The target is a polyketide cyclase from the Bacteroidota/Chlorobiota group, possibly a single domain of it: MWTTEVSRKTTATKEQIWKLWADVPNWNVWDAEVETSELFGQFQTGTKGILKPAGGPKTKFEMTECTKFKSFTDRSFLPLCKMDFIHTMTETKDGLEITHKVVMTGFMTFLFSKIIGSKIKSGLPIAVEKLIKIAEKN

The starting binder is an antibody Fv: VH: EVQLVQSGAEVKKPGSSVKVSCKASGYTFTSAFIHWVRQAPGQGLEWIGEIFPDNDATKYNQKFKDRATLTVDKSTSTAYMELSSLRSEDTAVYYCARRKLDDGGGAFDVWGQGTLVTVSS VL: DIQMTQSPSSVSASVGDRVTITCKASQSVYKNLAWYQQKPGKSPKLLIYKVGNLQSGVPSRFSDSGSGTDFTLTISSLQPEDFATYFCQQNFLGTYTFGGGTKVEIK

Predicted starting complex, target first:
Amino acid sequence: MWTTEVSRKTTATKEQIWKLWADVPNWNVWDAEVETSELFGQFQTGTKGILKPAGGPKTKFEMTECTKFKSFTDRSFLPLCKMDFIHTMTETKDGLEITHKVVMTGFMTFLFSKIIGSKIKSGLPIAVEKLIKIAEKN
Amino acid sequence: EVQLVQSGAEVKKPGSSVKVSCKASGYTFTSAFIHWVRQAPGQGLEWIGEIFPDNDATKYNQKFKDRATLTVDKSTSTAYMELSSLRSEDTAVYYCARRKLDDGGGAFDVWGQGTLVTVSS
Amino acid sequence: DIQMTQSPSSVSASVGDRVTITCKASQSVYKNLAWYQQKPGKSPKLLIYKVGNLQSGVPSRFSDSGSGTDFTLTISSLQPEDFATYFCQQNFLGTYTFGGGTKVEIK
């Protein structure tokens, strides 16, 4: 199992963050590691989509969890490996805390973590920071 | 090659409903969203809503959500837009359009020829 | 609601002229903007999507620029077939709105 996560506090409301998370075709506005993304249905558990990472091939994904104003998870499939992109928001005394977490599991996790793990680690904080800045203005 | 062919013009009375069809060909019908847009005479374009044919997922412009119904028939590769409680200001050309795949940013790359709906007393 | 304000509403120009059309969004849409051409009695035709991406088959004399709220479509050297109405379209935050259109007519 391989994992990485980033947490940041924001003055944005849960509604401002949710609007950006739910706008799947425009994930590339705040996440430079996403070239294109599309969700084939409503932003809810079970809906399937497709995503093209920057510099990589198109990858199918599925929404495995979606709880409005709390969290969602999209799961991408690689050969003998799956990646969960877990997104949570938590209300704290100092505002809203946004967490983006990536979890790789499966037989080939060691290989894929070496191939793409450092790109995910470096990109995750940049994406969360940009998401927050955009949400605070909208 | 890729085509959206719409049903013919209709004349309707106020208070009635209209159902416009849009038959797709030349691509996998279930792979792309179909949008509906209207254009009043001499005016701009107004988005009505979208449907994903594979699972019937819909989203509507708030202005139309109580009167518009989008459906598909996958067996005939045909999308439908029904608008109820018609009024004279609904007189417009109604278009179906396909959302561009492959990084289209929400743009519509294929349009039907349009269906004139005239609402008059 | 994101509103798109397009200007001018019409422009008179001659073949060979450079024509510039602007579109302003009521809030930032980043680069989520497309341009369409519509000739009388015809459906719209996609010209440019996601700012800077020319649709296949569209002549290179068409270009656009902008990000955020202010966007420009440019026709570098107007041709006879370019006399038409032009619309911008945005799709940020799950809504689709169009500008009011700019009619390009012969001088």
């Amino acid at each position: 199992m391989w994992t990485t996560e980033v947490s940041r506090k924001t003055t944005a409301t849960k509604e401002q963050i949710w609007k950006l998370w739910a706008d799947v075709p425009n994930w590339n506005v705040w996440d430079a590691e996403v070239e294109t993304s599309e969700l084939f249905g409503q932003f809810q558990t079970g809906t399937k989509g497709i995503l093209k990472p920057a510099g990589g091939p198109k990858t199918k994904f599925e929404m495995t969890e979606c709880t409005k104003f709390k969290s969602f998870t999209d799961r991408s499939f690689l050969p003998l490996c799956k990646m969960d992109f877990i997104h949570t928001m938590t209300e704290t005394k100092d505002g809203l805390e946004i967490t983006h977490k990536v979890v790789m599991t499966g037989f080939m996790t060691f290989l894929f973590s070496k191939i793409i793990g450092s790109k995910i680690k470096s990109g995750l904080p940049i994406a969360v920071e940009k998401l927050i800045k955009i949400a605070e203005k909208n | 090659e890729v085509q959206l062919v719409q049903s013919g013009a209709e004349v309707k009375k106020p208070g009635s409903s209209v159902k416009v069809s849009c038959k797709a060909s030349g691509y996998t019908f279930t792979s792309a969203f179909i949008h509906w847009v209207r254009q009043a005479p001499g005016q701009g374009l107004e988005w009505i809503g979208e449907i994903f044919p594979d699972n019937d997922a819909t989203k509507y412009n708030q202005k139309f959500k109580d009167r518009a119904t989008l459906t598909v028939d996958k067996s005939t590769s045909t999308a439908y837009m029904e608008l109820s409680s018609l009024r004279s200001e609904d007189t417009a050309v109604y278009y179906c359009a396909r959302r561009k795949l492959d990084d289209g940013g929400g743009a519509f790359d294929v349009w039907g020829q349009g269906t004139l709906v005239t609402v008059s007393s | 609601d994101i509103q798109m304000t397009q200007s001018p509403s019409s422009v008179s120009a001659s073949v060979g002229d450079r024509v510039t059309i602007t579109c302003k969004a009521s809030q930032s849409v980043y680069k989520n903007l497309a341009w369409y051409q519509q000739k009388p009695g015809k459906s719209p035709k996609l010209l440019i999507y996601k700012v800077g991406n020319l649709q296949s088959g569209v002549p290179s004399r068409f270009s656009d620029s902008g990000s955020g709220t202010d966007f420009t479509l440019t026709i570098s050297s107007l041709q006879p077939e370019d006399f038409a109405t032009y619309f911008c379209q945005q799709n940020f935050l799950g809504t689709y709105t169009f500008g009011g259109g700019t009619k390009v007519e012969i001088k």

Residues are numbered sequentially along each chain, without an antibody numbering scheme. Binder residues are marked VH or VL. The structures and binding effects described here all come from computation, and none has been measured.

At the start, VH faces target E38, on a strand, and the target loop residues F40, G41 and K58. VL meets target D23 and N26, also in a loop, and the helical residues K19, L20, V29 and I134. Each variant is compared with the reference, meaning the best design so far.

Q: VH D102, in CDR-H3, forms a salt bridge with target K58. What does VH D102L do?

A: The modelled interface improves greatly, and this variant becomes the reference. The leucine lies against target T36, S37, I50 and K58. Nearby, VH L101 gains contact with target E38 and F40, while VL G94 adds a backbone hydrogen bond to target D23. Although VH A57 and VL F92 lose some packing, covering the nonpolar parts of this patch appears to be worth more than the charge pair.

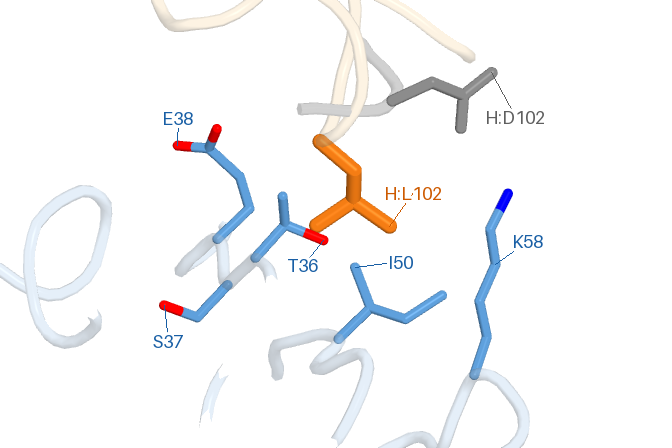
VH D102L is shown with the old side chain in gray, the new one in orange, and target T36, S37, E38, I50 and K58 in blue. These views use one predicted model apiece and draw its polar contacts as dashes; the discussion ignores those that don't recur across predictions.

Q: VH N55, in CDR-H2, hydrogen-bonds to the backbone of target F40. How does VH N55L fare?

A: It is predicted to destabilize the complex severely, so the reference stands. The binder cannot be placed reliably, leaving the cause uncertain. Leucine lacks the amide, and its branched shape may also fit poorly here.

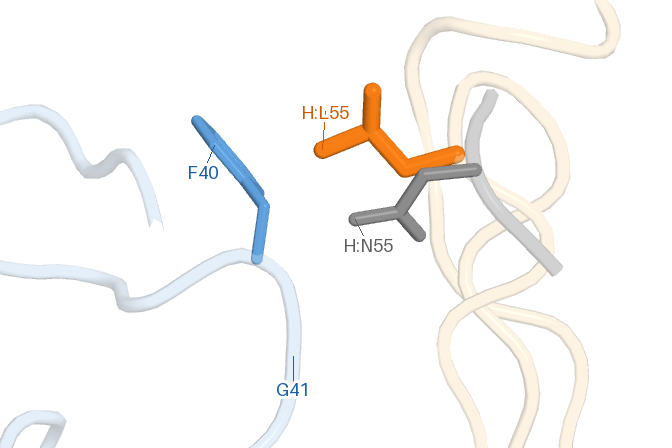
VH N55L is shown with target F40 and G41.

Q: VH A57, in CDR-H2, only grazes target F40 and G41. What follows from VH A57L?

A: The change is expected to reduce affinity and is not kept. The binder adopts a different pose, with the leucine against target N28. The original arrangement may have too little room for a larger side chain.

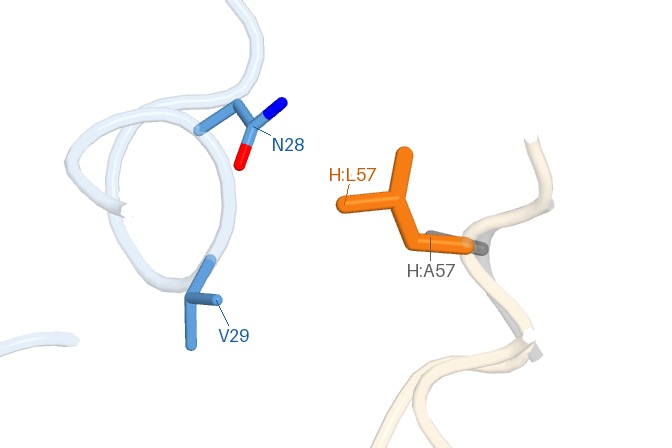
VH A57L appears with target N28 and V29, with the old binder superimposed on the new pose.

Q: VH G106, in CDR-H3, has no consistent contact with the target. What happens with VH G106K?

A: This variant is expected to enhance affinity and becomes the reference. The lysine rests against target P25 and hydrogen-bonds to target N26. Its length probably lets it span a gap that glycine leaves empty.

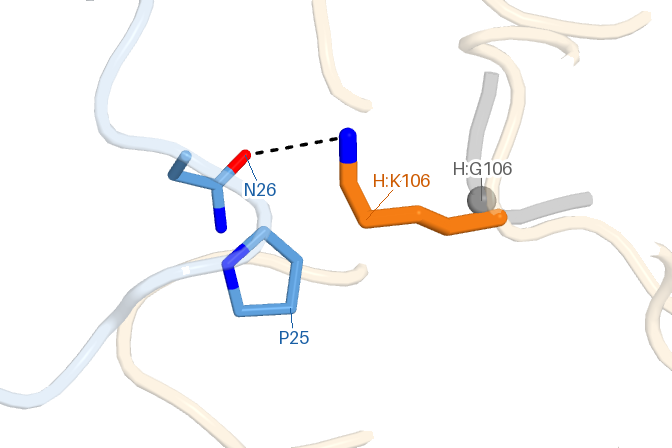
VH G106K is drawn beside target P25 and N26.

Q: What if VH N55M replaces the asparagine that bonds to the backbone of target F40?

A: Predicted affinity is about the same, and the reference keeps asparagine. Methionine contacts target F40 and K48, with added contacts from VH A57 and VH L102. The hydrogen bond is therefore replaceable, and a flexible, unbranched chain may fit where leucine does not.

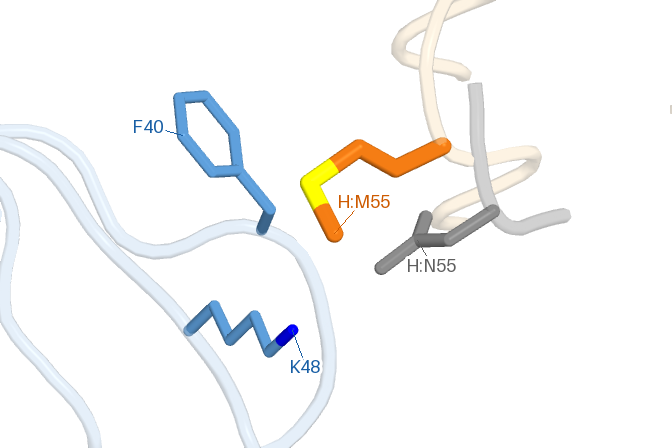
VH N55M is shown with target F40 and K48.

Q: VH L102 covers target T36, S37, I50 and K58. What does the reversal, VH L102D, do in the present reference?

A: The modelled interface deteriorates, so leucine stays. Aspartate restores the salt bridge to target K58 but gives up the broader packing. An exposed charge pair competes with water, which may explain why it fails to compensate.

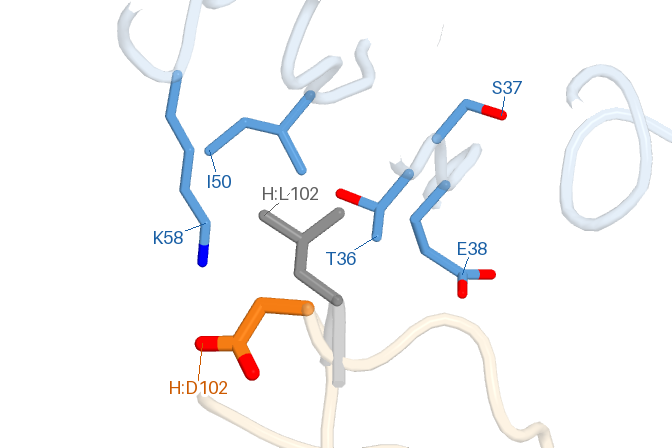
VH L102D appears among target T36, S37, E38, I50 and K58.

Q: VL Y30, in CDR-L1, lies against target V29 and I134. What is the effect of VL Y30N?

A: Little changes in predicted stability, and tyrosine is retained. Asparagine touches target V29 but not I134, while VH L102 gains a backbone hydrogen bond to target E38 and VH K106 packs against target N26. The reach to target I134 seems either minor or easily offset.

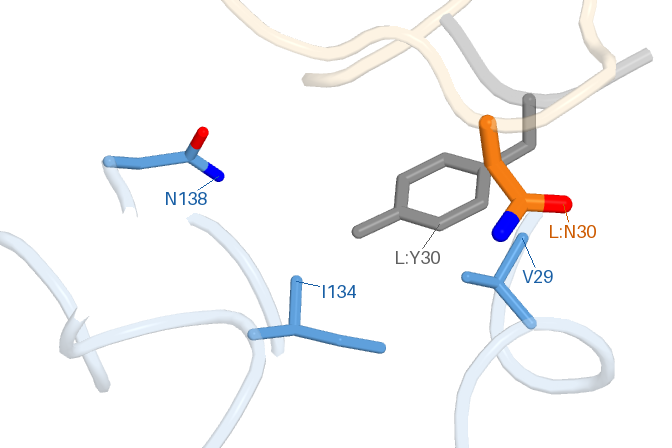
VL Y30N is shown with target V29, I134 and N138.

Q: VL N32, in CDR-L1, hydrogen-bonds to target N26. How does VL N32D compare?

A: It is expected to reduce affinity sharply and is dropped. No dependable pose emerges, so contacts cannot explain the result. Possibly the site needs the amide as a hydrogen-bond donor, or cannot accommodate a negative charge.

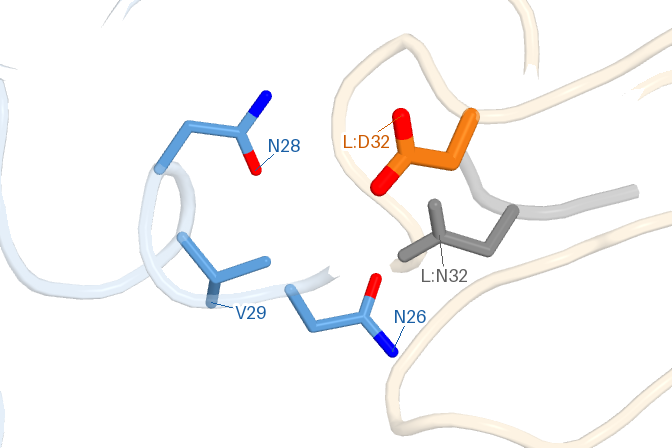
VL N32D is drawn with target N26, N28 and V29.

Q: VH K59, in CDR-H2, makes only glancing contact with target Q42. What does VH K59N do?

A: The modelled interface deteriorates markedly, and lysine stays. Asparagine also brushes target Q42, and VH A57 gains contact with target G41. These contacts do not account for the loss.

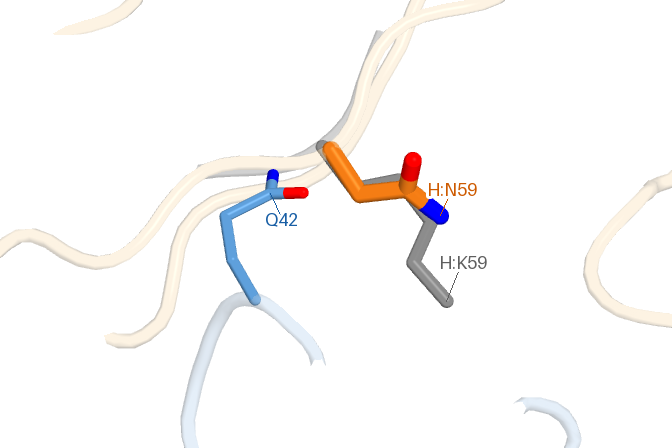
VH K59N is shown beside target Q42.

Q: VH L101, in CDR-H3, sits against target E38 and F40. What comes of VH L101F?

A: The change is predicted to destabilize the complex strongly and is set aside. Phenylalanine keeps contact with target F40 but loses E38, while VL F92 and VL L93 pick up target L20. The rigid ring may follow this surface less closely than leucine does.

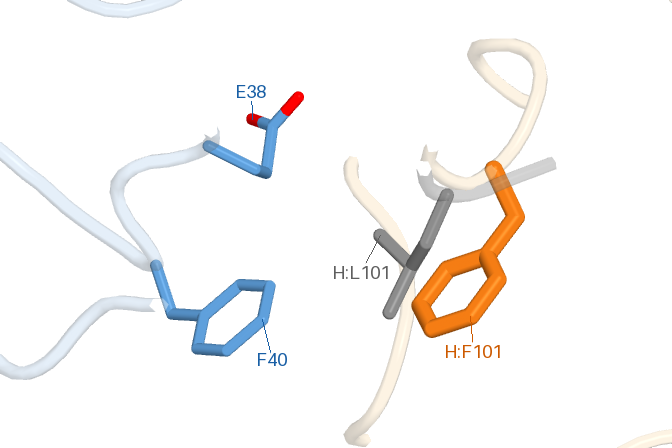
VH L101F appears with target E38 and F40.

Q: VL F92, in CDR-L3, contacts target N26 and V29. What happens when VL F92Y adds a hydroxyl?

A: Expected affinity holds roughly steady, and the reference is unchanged. Tyrosine stays against target N26 but loses V29. The ring shared by both residues may supply most of what matters here.

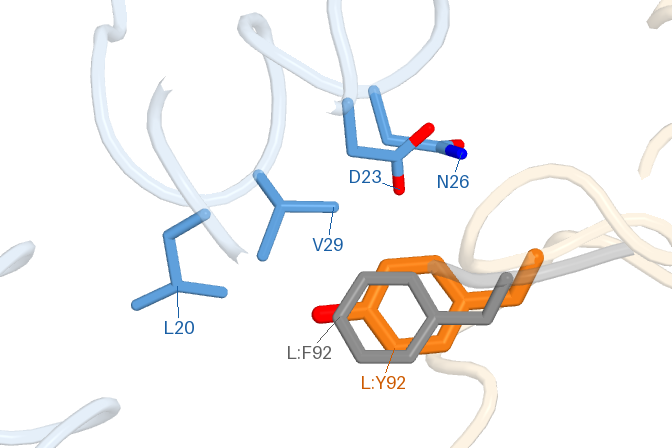
VL F92Y is shown with target L20, D23, N26 and V29.

Q: VH L102H puts histidine where leucine meets target T36, S37, I50 and K58. How does it fare?

A: A large loss of affinity is predicted, so leucine remains. Histidine touches target I50 and makes a backbone hydrogen bond to target E38, but loses the other packing. VH K106 trades its bond to target N26 for a salt bridge with target D23, and VL G94 loses its bond to that aspartate. As with aspartate at VH 102, a polar side chain seems to cover the patch poorly.

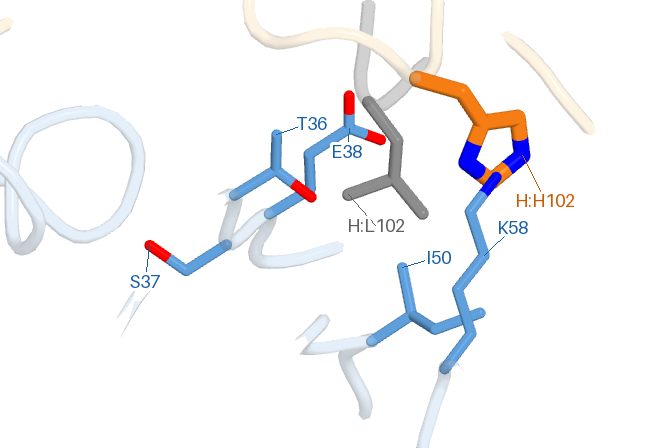
VH L102H is drawn among target T36, S37, E38, I50 and K58.

Q: VL N91, in CDR-L3, hydrogen-bonds through its backbone to target N26. What does VL N91S do?

A: It is predicted to stabilize the complex, and this variant becomes the reference. Serine preserves the backbone bond, and VH K106 gains a hydrogen bond to the backbone of target P25. The benefit is probably indirect, with the smaller side chain letting CDR-H3 settle against the target.

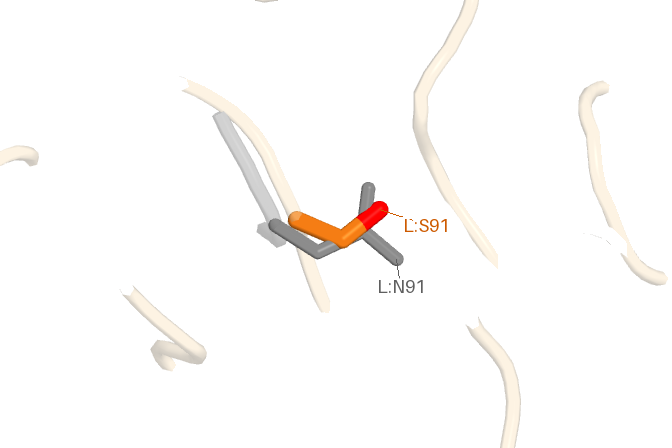
VL N91S is shown with no target residue near enough to be drawn.

Q: VH A57 lightly touches target F40 and G41. What if VH A57G removes its methyl group?

A: The modelled interface is about as good as before, and alanine is kept. Glycine skims the same residues, while VH L102 adds packing and a backbone hydrogen bond with target E38. Together with the leucine variant, this suggests that VH 57 mainly needs to be small.

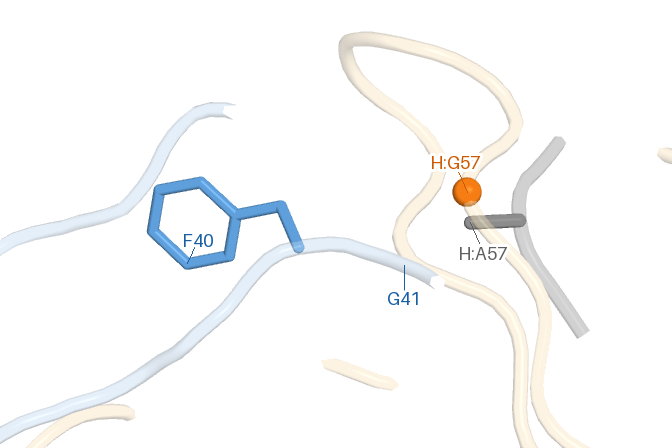
VH A57G appears with target F40 and G41.

Q: VL L93, in CDR-L3, rests on target K19 and makes a backbone hydrogen bond to target D23. What follows from VL L93H?

A: The change is expected to reduce affinity and is not carried forward. Histidine retains those contacts, but VH F33 loses its packing with target E38, as does VL F92 with target V29. The polar ring may shift the fit elsewhere.

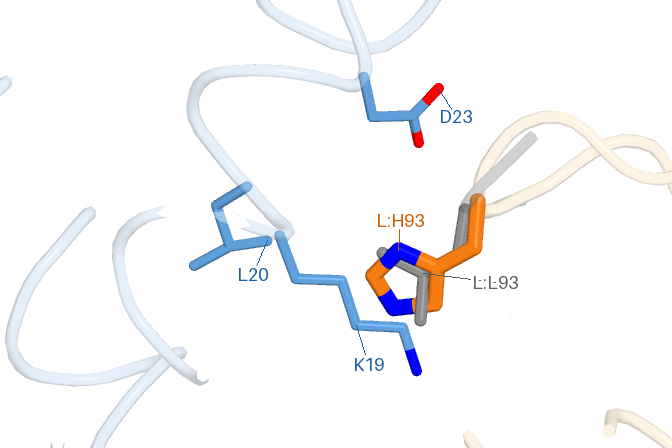
VL L93H is shown with target K19, L20 and D23.

Q: VH R99, in CDR-H3, forms a salt bridge with target E38. What is the effect of VH R99Y?

A: The modelled interface deteriorates greatly, so arginine stays. Tyrosine touches and hydrogen-bonds to target E38 but cannot balance its charge. VH F33 also loses contact with that glutamate, and VH L102 with target T36 and S37, suggesting that the salt bridge anchors the surrounding packing.

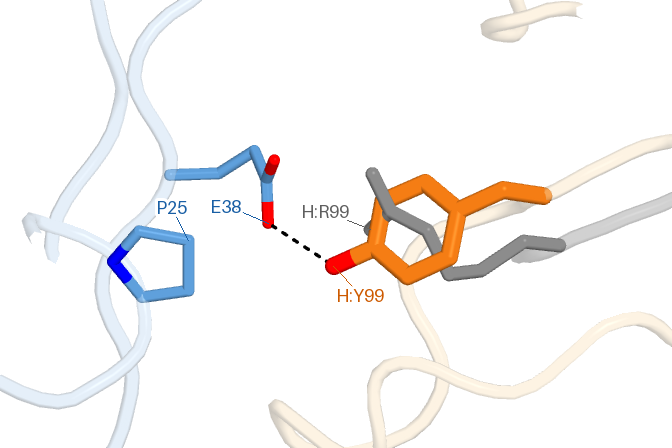
VH R99Y is drawn with target P25 and E38.

Q: VL Y30 reaches target V29 and I134. How does VL Y30V compare?

A: Predicted affinity is essentially unchanged, and the reference stands. Valine keeps only target V29. VH L102 and VL F92 gain contacts, while VH K106 and VL N32 lose hydrogen bonds, and these shifts may balance. As with asparagine here, the aromatic ring appears dispensable.

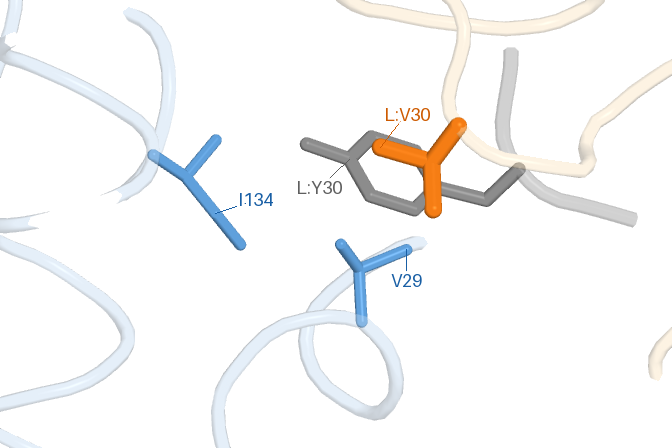
VL Y30V is shown beside target V29 and I134.

The best design overall carries VH D102L, VH G106K and VL N91S. Its interface is modelled with confidence and is predicted to be far better than that of the start.

Its sequence is: VH: EVQLVQSGAEVKKPGSSVKVSCKASGYTFTSAFIHWVRQAPGQGLEWIGEIFPDNDATKYNQKFKDRATLTVDKSTSTAYMELSSLRSEDTAVYYCARRKLLDGGKAFDVWGQGTLVTVSS VL: DIQMTQSPSSVSASVGDRVTITCKASQSVYKNLAWYQQKPGKSPKLLIYKVGNLQSGVPSRFSDSGSGTDFTLTISSLQPEDFATYFCQQSFLGTYTFGGGTKVEIK

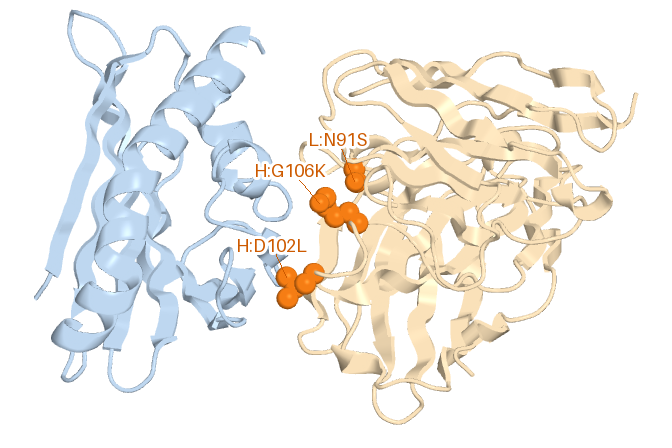
The whole final complex is shown with the target in pale blue, the binder in pale orange, and side chains that differ from the start as orange spheres.

The predictions favor a binder built around target E38 and F40 on one side and target D23 to V29 on the other. On the first, they favor a positive arginine at VH 99, with leucines at VH 101 and VH 102 to cover the nearby surface. The rings of VH F33 and VH F52 also pack here, though neither is varied. Salt bridges need judging individually: the one to target E38 appears central, whereas the one to target K58 is better traded for nonpolar packing.

On the other side, the predictions favor a long lysine at VH 106 reaching target P25 and N26, a neutral amide at VL 32, a small serine at VL 91 and leucine at VL 93. Backbone hydrogen bonds from CDR-L3 hold target D23 and N26. VL 92 accepts phenylalanine or tyrosine, VL 30 tolerates smaller residues, and VH 55 takes asparagine or methionine.

The predictions argue against aspartate or histidine at VH 102, aromatic replacements at VH 99, VH 101 and VL 93, leucine at VH 55, bulk at VH 57 and a negative charge at VL 32. They also favor keeping VH K59, even though its modelled contact with the target is slight.